Mutations in a minibinder directed at a halobacterial universal stress protein

The target is a nucleotide-binding universal stress protein of the UspA family from Halobacteria, or possibly one domain of it. The site comprises a strand running from Val133 to Arg137, the preceding loop containing Pro130 and Pro132, and a helix bearing Arg17, Val21, Leu25, Arg28 and Phe29. All structures and outcomes here come from computation, and no affinity has been measured.

Target sequence: MIDTVVVATDGSASVRRAVDVALDLADRFDAEVHALYVIDESEVEASPEELRQDLHGALEESGQEALDGVRERTDREVVTEVREGRPADEISAYAREIDADVVATGTRGRHGEHRFLLGSVAERVVRSCPVPVLSVRQLA

Starting binder sequence: ELEDRESVYAYFDADGNINKIMVPMPDGDEWFIDVDADDPYSEKSRETLRDIYEAFVEEASERNDPTYVYLEELEDGDYSLIIEFEPKQ

The two are predicted to dock like this:
């Protein structure tokens, strides 16, 4: 039984497809939706120290826009959350914290191998998350 | 006729444990729900995955047209079940 779906979004087009599928899944099960944006601390740390506070603020604002984008795509109530850290770690930790049943995140598949090639964040989430991971393979 | 039908693929290992669902989309993309077989939580995750699959089966059974179920053998004794049904109106 699916009661709670977490959608991890960065607002990108590659993740938007997974967002739509996750929202459809939530509709099918009448599930709660949590939208999560993770500020990647490695991205902040890669910047000059004097710019880090400004960059952090811009990422937080961009994250809020991404979360608003999820709300705009559904009539369901969406709980939104912003975390900071390593994306895969924070997504997995959040899923544990709220007892999520499914986590959705974007991915890219590669044909011709024994299994689909996930994006780096999605790949790490699949290996570390205690719940099933929903992803979308975008073809050509 | 069959070109417009929805499909759901459920993947099982040789022991009958579900590990993946795949759904082809009309635009050619595919979406997946996966579990990590090596994860100590995999049994609960597989039960969740089976519940999702069974919900698709239940939705298909609510259609007016027949639902078809196929079995495909895969490598190493793994297999998939494919459910085809009419699109939701």
């Amino acid at each position: 039984m699916i009661d709670t779906v977490v959608v991890a979004t960065d607002g990108s087009a590659s993740v938007r497809r997974a967002v739509d599928v996750a929202l459809d899944l939530a509709d099918r099960f009448d599930a709660e939706v949590h939208a999560l944006y993770v500020i990647d601390e490695s991205e902040v740390e890669a910047s000059p120290e004097e710019l880090r506070q400004d960059l952090h603020g811009a990422l937080e604002e961009s994250g809020q826009e991404a979360l608003d984008g999820v709300r705009e795509r559904t009539d369901r109530e969406v709980v939104t959350e912003v975390r900071e850290g390593r994306p895969a770690d924070e997504i997995s930790a959040y899923a544990r914290e709220i007892d999520a049943d499914v986590v959705a995140t974007g991915t890219r598949g590669r044909h011709g191998e024994h299994r689909f090639l996930l994006g780096s964040v999605a790949e790490r989430v699949v290996r570390s998350c205690p719940v099933p991971v929903l992803s979308v393979r975008q073809l050509a | 006729e069959l070109e417009d039908r929805e499909s759901v693929y459920a993947y099982f290992d040789a022991d009958g444990n579900i590990n993946k669902i795949m759904v082809p989309m009309p635009d050619g993309d595919e979406w997946f729900i996966d579990v990590d077989a090596d994860d100590p939580y995999s049994e609960k995750s597989r039960e969740t995955l089976r519940d999702i699959y069974e919900a698709f089966v239940e939705e298909a059974s609510e259609r007016n047209d027949p639902t078809y179920v196929y079995l495909e053998e895969l490598e190493d004794g793994d297999y998939s079940l494919i459910i085809e049904f009419e699109p939701k109106q």

The third strand of the 89-residue binder pairs with the target strand through backbone hydrogen bonds from binder residues 30, 32 and 34. Its first helix lies across target Pro132, Ile2 and Phe29. Each trial is compared with the template, the best design up to that point. Mutated residues always belong to the binder.

Should the binder carry Ile33 to Ser, Val35 to Leu, Tyr41 to Trp and Phe56 to Glu (trial 1), its predicted affinity falls sharply. No reliable complex is modelled. In the template, strand residues Ile33 and Val35 both touch target Pro132, with Ile33 also reaching Leu134. Loop residue Tyr41 meets target Pro130, and helical Phe56 meets Arg28. Replacing two hydrophobic side chains with polar ones may be costly, but the four effects cannot be separated.

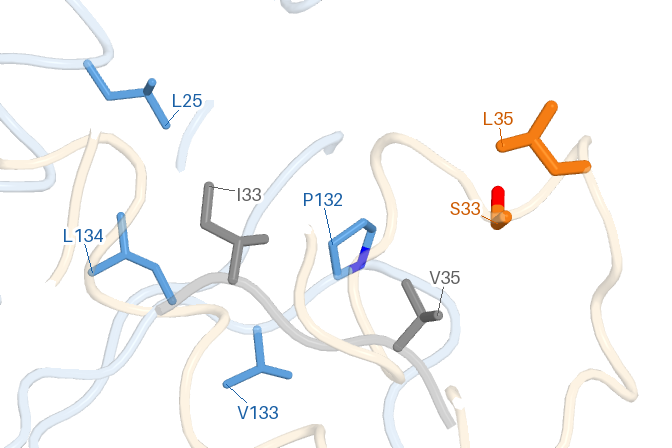
Ile33 to Ser and Val35 to Leu near target Leu25, Pro132 and Leu134, with old side chains gray, new ones orange and target residues blue. Each close-up shows one of several predicted models, with close polar atoms joined by dashes; the text follows the consensus of the predictions, so the two can differ.

In trial 2, Glu30 to Ala with Ile33 to Gln is predicted to weaken binding. The placement of the binder becomes uncertain. Alanine cannot keep the salt bridge from Glu30 to target Arg137, and glutamine brings an amide to a nonpolar patch. Either could account for the loss.

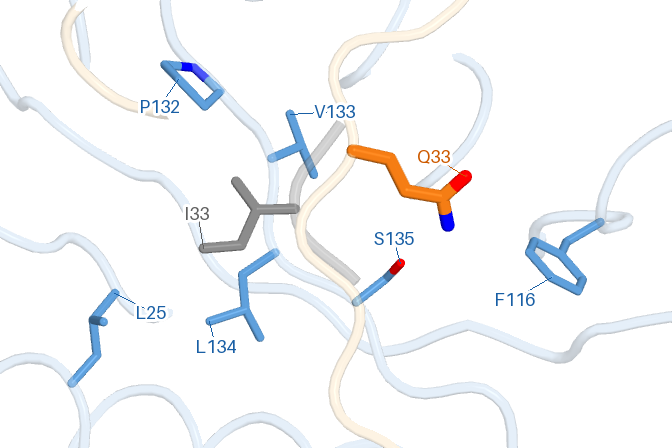
Ile33 to Gln beside target Pro132, Val133 and Leu134.

In terms of binding, Phe32 to Glu with Ile33 to Gln (trial 3) presumably makes the binder far inferior to the template. Again no dependable complex emerges. Phe32 had rested against target Phe116 while its backbone paired with Ser135. Making both neighbors polar probably strips the paired strands of hydrophobic support.

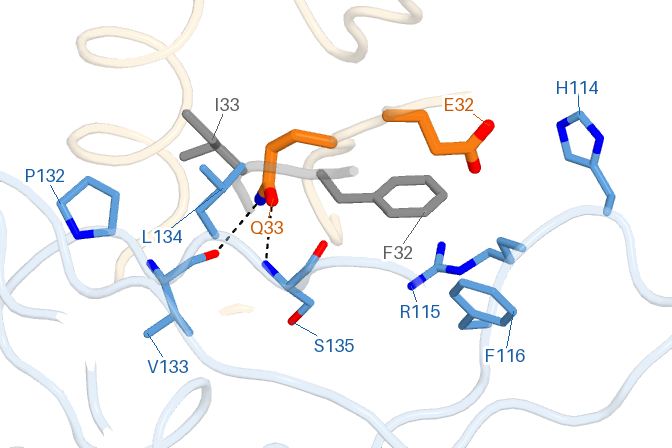
Phe32 to Glu and Ile33 to Gln near target Phe116, Leu134 and Ser135.

With Asp29 to Gln in place (trial 4), the target is predicted to be engaged about as well as by the template. This strand residue gives up a salt bridge to target Arg17 and a hydrogen bond to the Leu139 backbone, instead touching Val136 and hydrogen bonding to Gln138. Binder Asp27 also loses Arg17, while Trp31 gains target Asp24, Leu25 and Arg28. Gains and losses appear to cancel, and the template is retained.

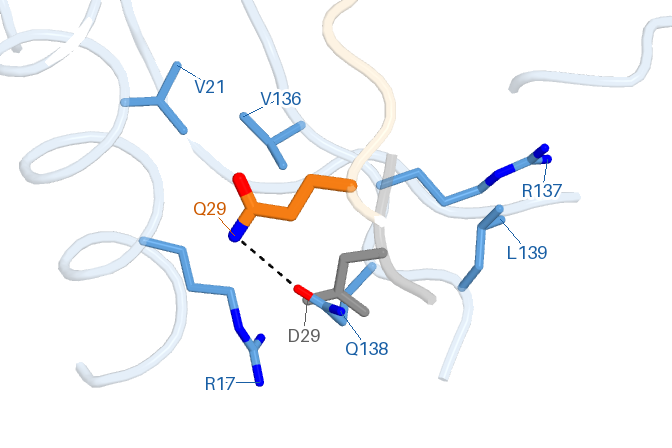
Asp29 to Gln among target Arg17, Val136, Gln138 and Leu139.

Should Trp31 to Tyr and Ser45 to Ile be introduced (trial 5), expected affinity drops steeply. The variant has no well-defined bound position. Trp31, on the pairing strand, had covered target Val21, Leu134 and Val136. Ser45, in the helix, had hydrogen bonded to the backbone of target Pro130, which an isoleucine side chain cannot do. Neither mutation is tested alone.

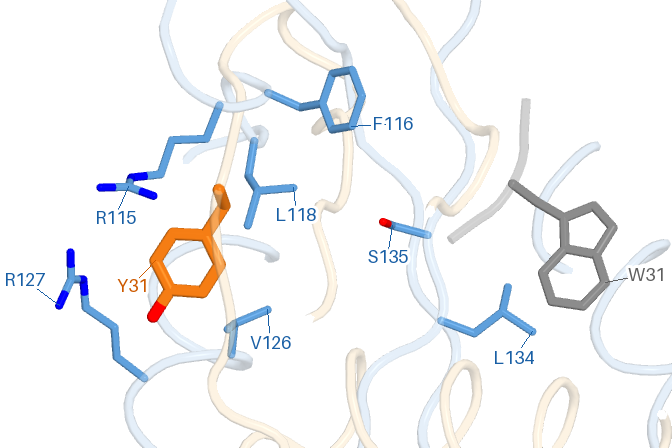
Trp31 to Tyr with target Phe116, Val126, Leu134 and Ser135.

In trial 6, Ser45 to Asn greatly strengthens predicted binding. Where serine bonded to target Pro130, asparagine bonds to the backbone of Cys129 and Val131 and lies against Val131 and Pro132. Its longer amide side chain seems well suited to the exposed backbone of this loop. Binder Glu6 also gains a salt bridge to target Arg28. This variant becomes the template.

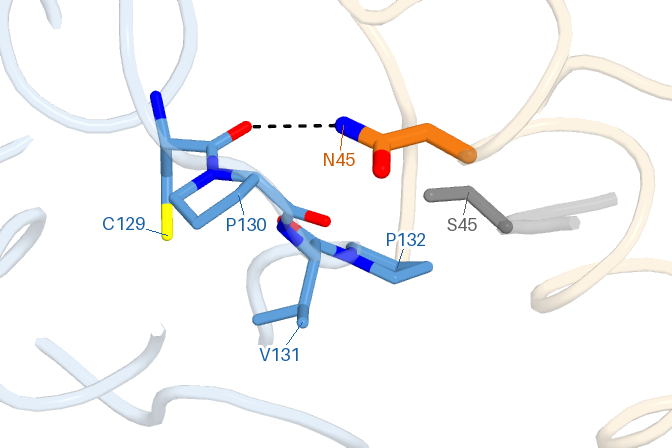
Ser45 to Asn at target Cys129, Pro130, Val131 and Pro132.

As a ligand for the target, the binder is presumably made far poorer by Gly28 to Leu with Phe32 to Leu (trial 7). No convincing complex is obtained. Gly28 had only grazed target Leu139, whereas Phe32 had contacted Arg108, Ser135, Val136 and Arg137. Leucine may not replace that broad ring, or it may be unable to adopt the backbone shape that glycine allows at the start of the strand.

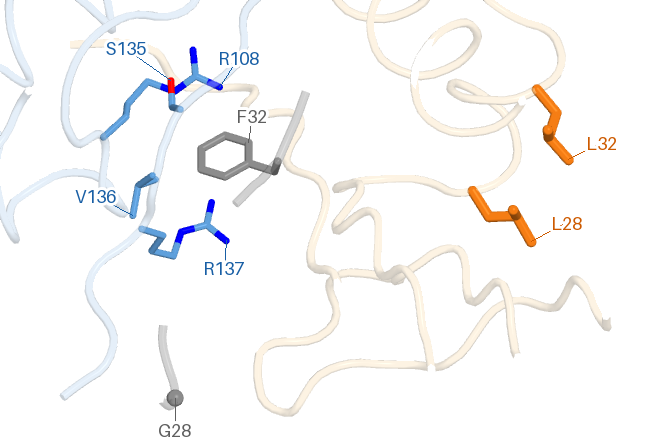
Gly28 to Leu and Phe32 to Leu near target Arg108, Ser135, Val136 and Arg137.

With Asp29 to Gln on the Asn45 template (trial 8), modelled engagement is much worse. The binder no longer settles reliably on the target. Aspartate had bridged to target Arg17 and contacted Gln138 and Leu139. The compensation seen in trial 4 may be unavailable here, although the contacts do not show why.

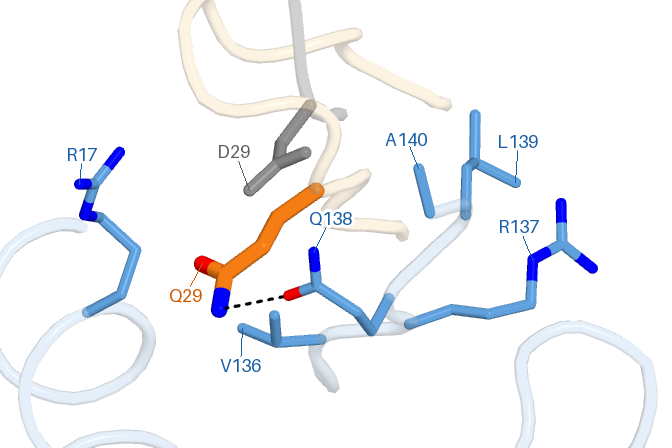
Asp29 to Gln near target Arg17, Gln138 and Leu139.

If the binder carries Lys20 to Trp (trial 9), its computed affinity falls a long way. Lys20, on the second strand, sits near the like charge of target Arg137, so removing it might seem helpful, yet no trustworthy complex results. The contacts do not explain this, though the bulky ring may simply fit poorly.

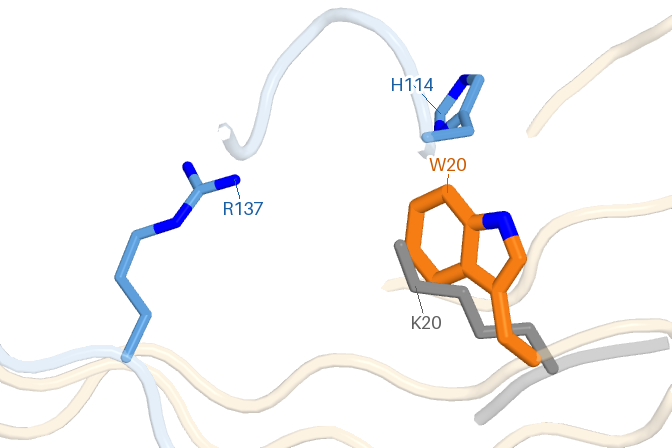
Lys20 to Trp near target His114 and Arg137.

In trial 10, Asp39 to Phe, Asn45 to Ser, Ala55 to Met and Arg63 to Tyr together are predicted to weaken binding greatly. The binder shifts on the target. Loop residue 39 moves from target Arg127 to Pro130, and helical residue 55 from Phe29 to Leu25 and Arg28. Tyr63 removes a like charge near target Arg28 but makes no lasting contact. Ser45 only brushes the loop that asparagine had bonded to, and trial 6 makes this reversion a likely contributor.

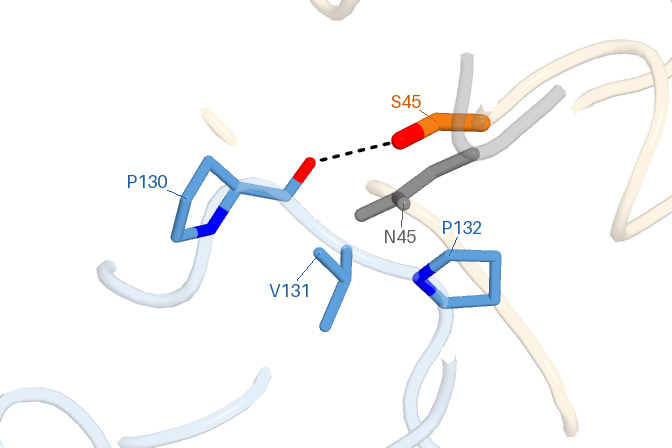
Asn45 to Ser beside target Pro130, Val131 and Pro132.

In terms of binding, Trp31 to Thr, Asp34 to Gln, Asp39 to Phe and Asp51 to Ala (trial 11) presumably make the binder superior to the template. Thr31, a good strand former, keeps target Leu134 and adds Val136, while giving up Val21 and Leu25. Gln34 retains the backbone pairing with target Val133 and trades a salt bridge to Arg108 for contact with Val126. Phe39 lies on target Cys129 and Pro130, and helical Ala51 fits against Met1 and Phe29. Removing three carboxylates may suit these largely nonpolar surfaces, but no single mutation can be credited. All four enter the template.

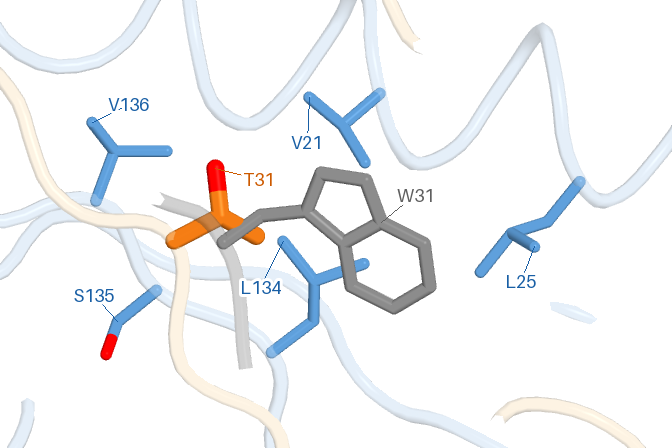
Trp31 to Thr with target Val21, Leu25, Leu134 and Val136.

With Thr31 to Gln and Ile33 to Val in place (trial 12), the target is expected to be engaged far less well. The complex cannot be modelled with confidence. Both original residues had touched target Leu134, and Thr31 also Val136. A flexible amide and a shorter aliphatic side chain may together cover this patch inadequately.

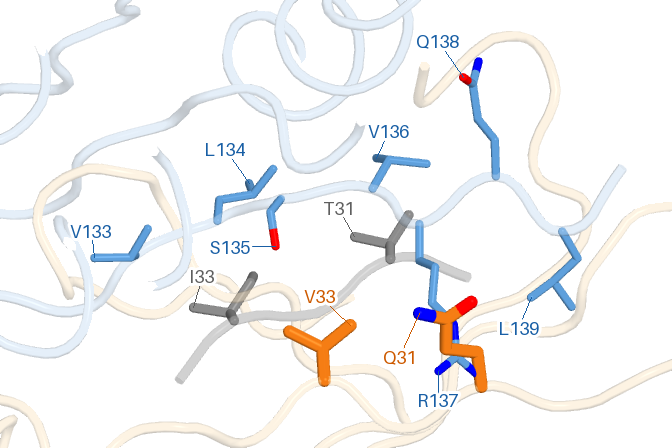
Thr31 to Gln and Ile33 to Val along target Val133 to Leu139.

Should the binder carry Glu58 to Asp (trial 13), its predicted affinity holds roughly steady. In this template the helical glutamate has no persistent partner, and aspartate only skims target Arg28. Little changes at the interface, and the mutation is not kept.

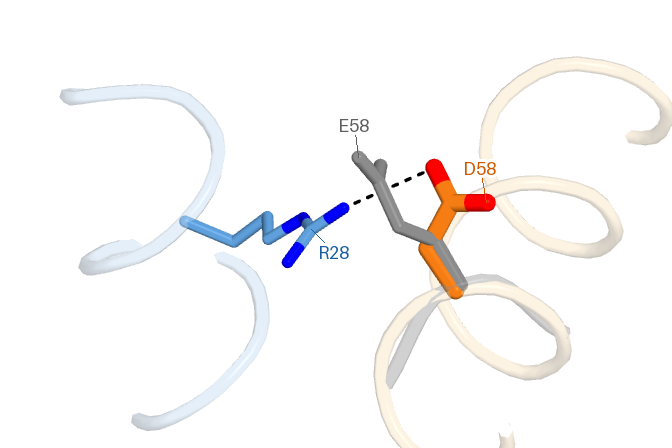
Glu58 to Asp near target Arg28.

In trial 14, Ile33 to Leu with Glu58 to Asp weakens computed binding. Leu33 adds target Val21 to its Leu134 contact, and Asp58 forms a salt bridge with Arg28, but the strand slips. Binder Glu30 now pairs with target Leu139 instead of Arg137, which pairs with Phe32. This two-residue change in register may outweigh the new contacts.

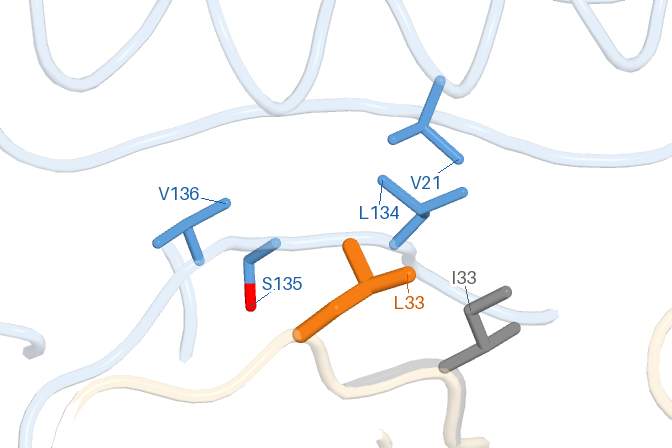
Ile33 to Leu near target Val21, Leu134 and Val136.

For binding the target, Ile33 to Leu with Leu49 to Phe (trial 15) presumably yields a better binder than the template. Leu33 now touches both target Pro132 and Leu134, and the original strand register holds. Helical Phe49 keeps the Pro132 contact made by leucine, while binder Lys44 gains a hydrogen bond to the backbone of target Asp99. Aromatic rings stack well on proline, and given trial 14, Leu33 may need this larger partner. Both mutations join the template.

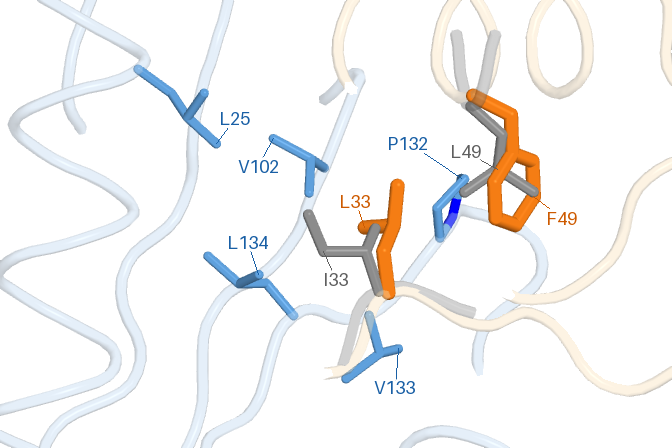
Ile33 to Leu and Leu49 to Phe around target Leu25, Pro132 and Leu134.

With Asp29 to Gln on this template (trial 16), predicted engagement is far worse. No reliable bound arrangement remains. Aspartate had formed a salt bridge with target Arg17 and touched Val136 and Gln138. As in trial 8, its charge seems to matter in a way that it did not in the starting design.

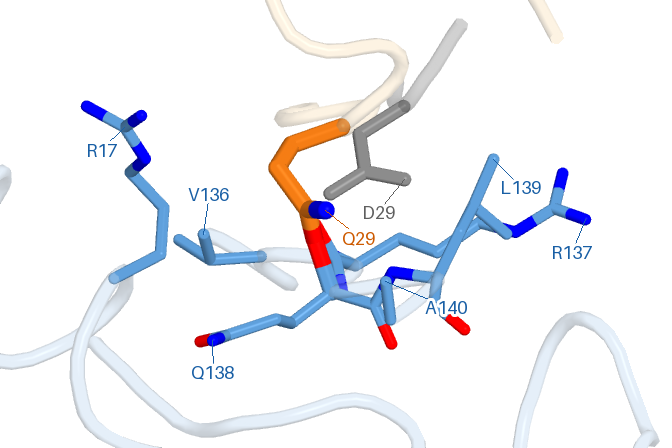
Asp29 to Gln beside target Arg17, Val136 and Gln138.

The best design overall is that of trial 15, which has a confidently modelled interface and is predicted to bind far better than the starting binder. It carries Trp31 to Thr, Ile33 to Leu, Asp34 to Gln, Asp39 to Phe, Ser45 to Asn, Leu49 to Phe and Asp51 to Ala.

Final binder sequence: ELEDRESVYAYFDADGNINKIMVPMPDGDETFLQVDADFPYSEKNRETFRAIYEAFVEEASERNDPTYVYLEELEDGDYSLIIEFEPKQ

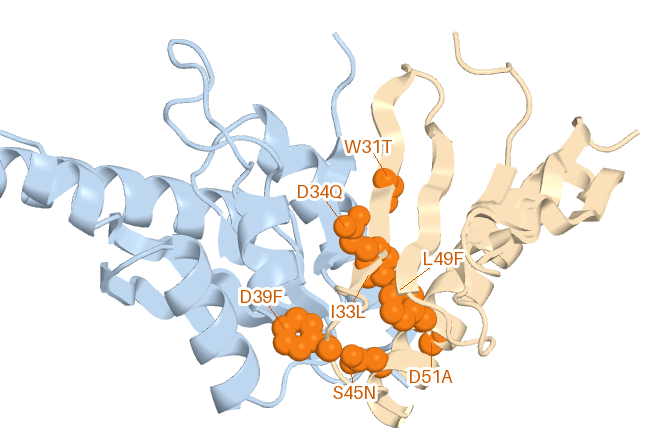
The final complex, with the target pale blue, the binder pale orange and side chains that differ from the start as orange spheres.

The predictions favor a binder whose residues 30, 32 and 34 pair with target Arg137, Ser135 and Val133, with Phe at 32 and Ile or Leu at 33 covering target Leu134. The clearest single gain comes from Asn45, which hydrogen bonds to the backbone of the target loop around Pro130. In combination, Phe39 and Phe49 suit target Pro130 and Pro132, Ala51 suits Ile2 and Phe29, and Thr31 and Gln34 are accepted on the strand. At the edges, the favored design sets Asp29 against target Arg17, Glu30 against Arg137, and Lys44 against Asp99 and Asp101. The predictions disfavor neutralizing Asp29 in the improved designs, placing Trp at 20 and shifting the strand register. On the evidence of combined mutations only, they also disfavor polar or shorter side chains at 32 and 33.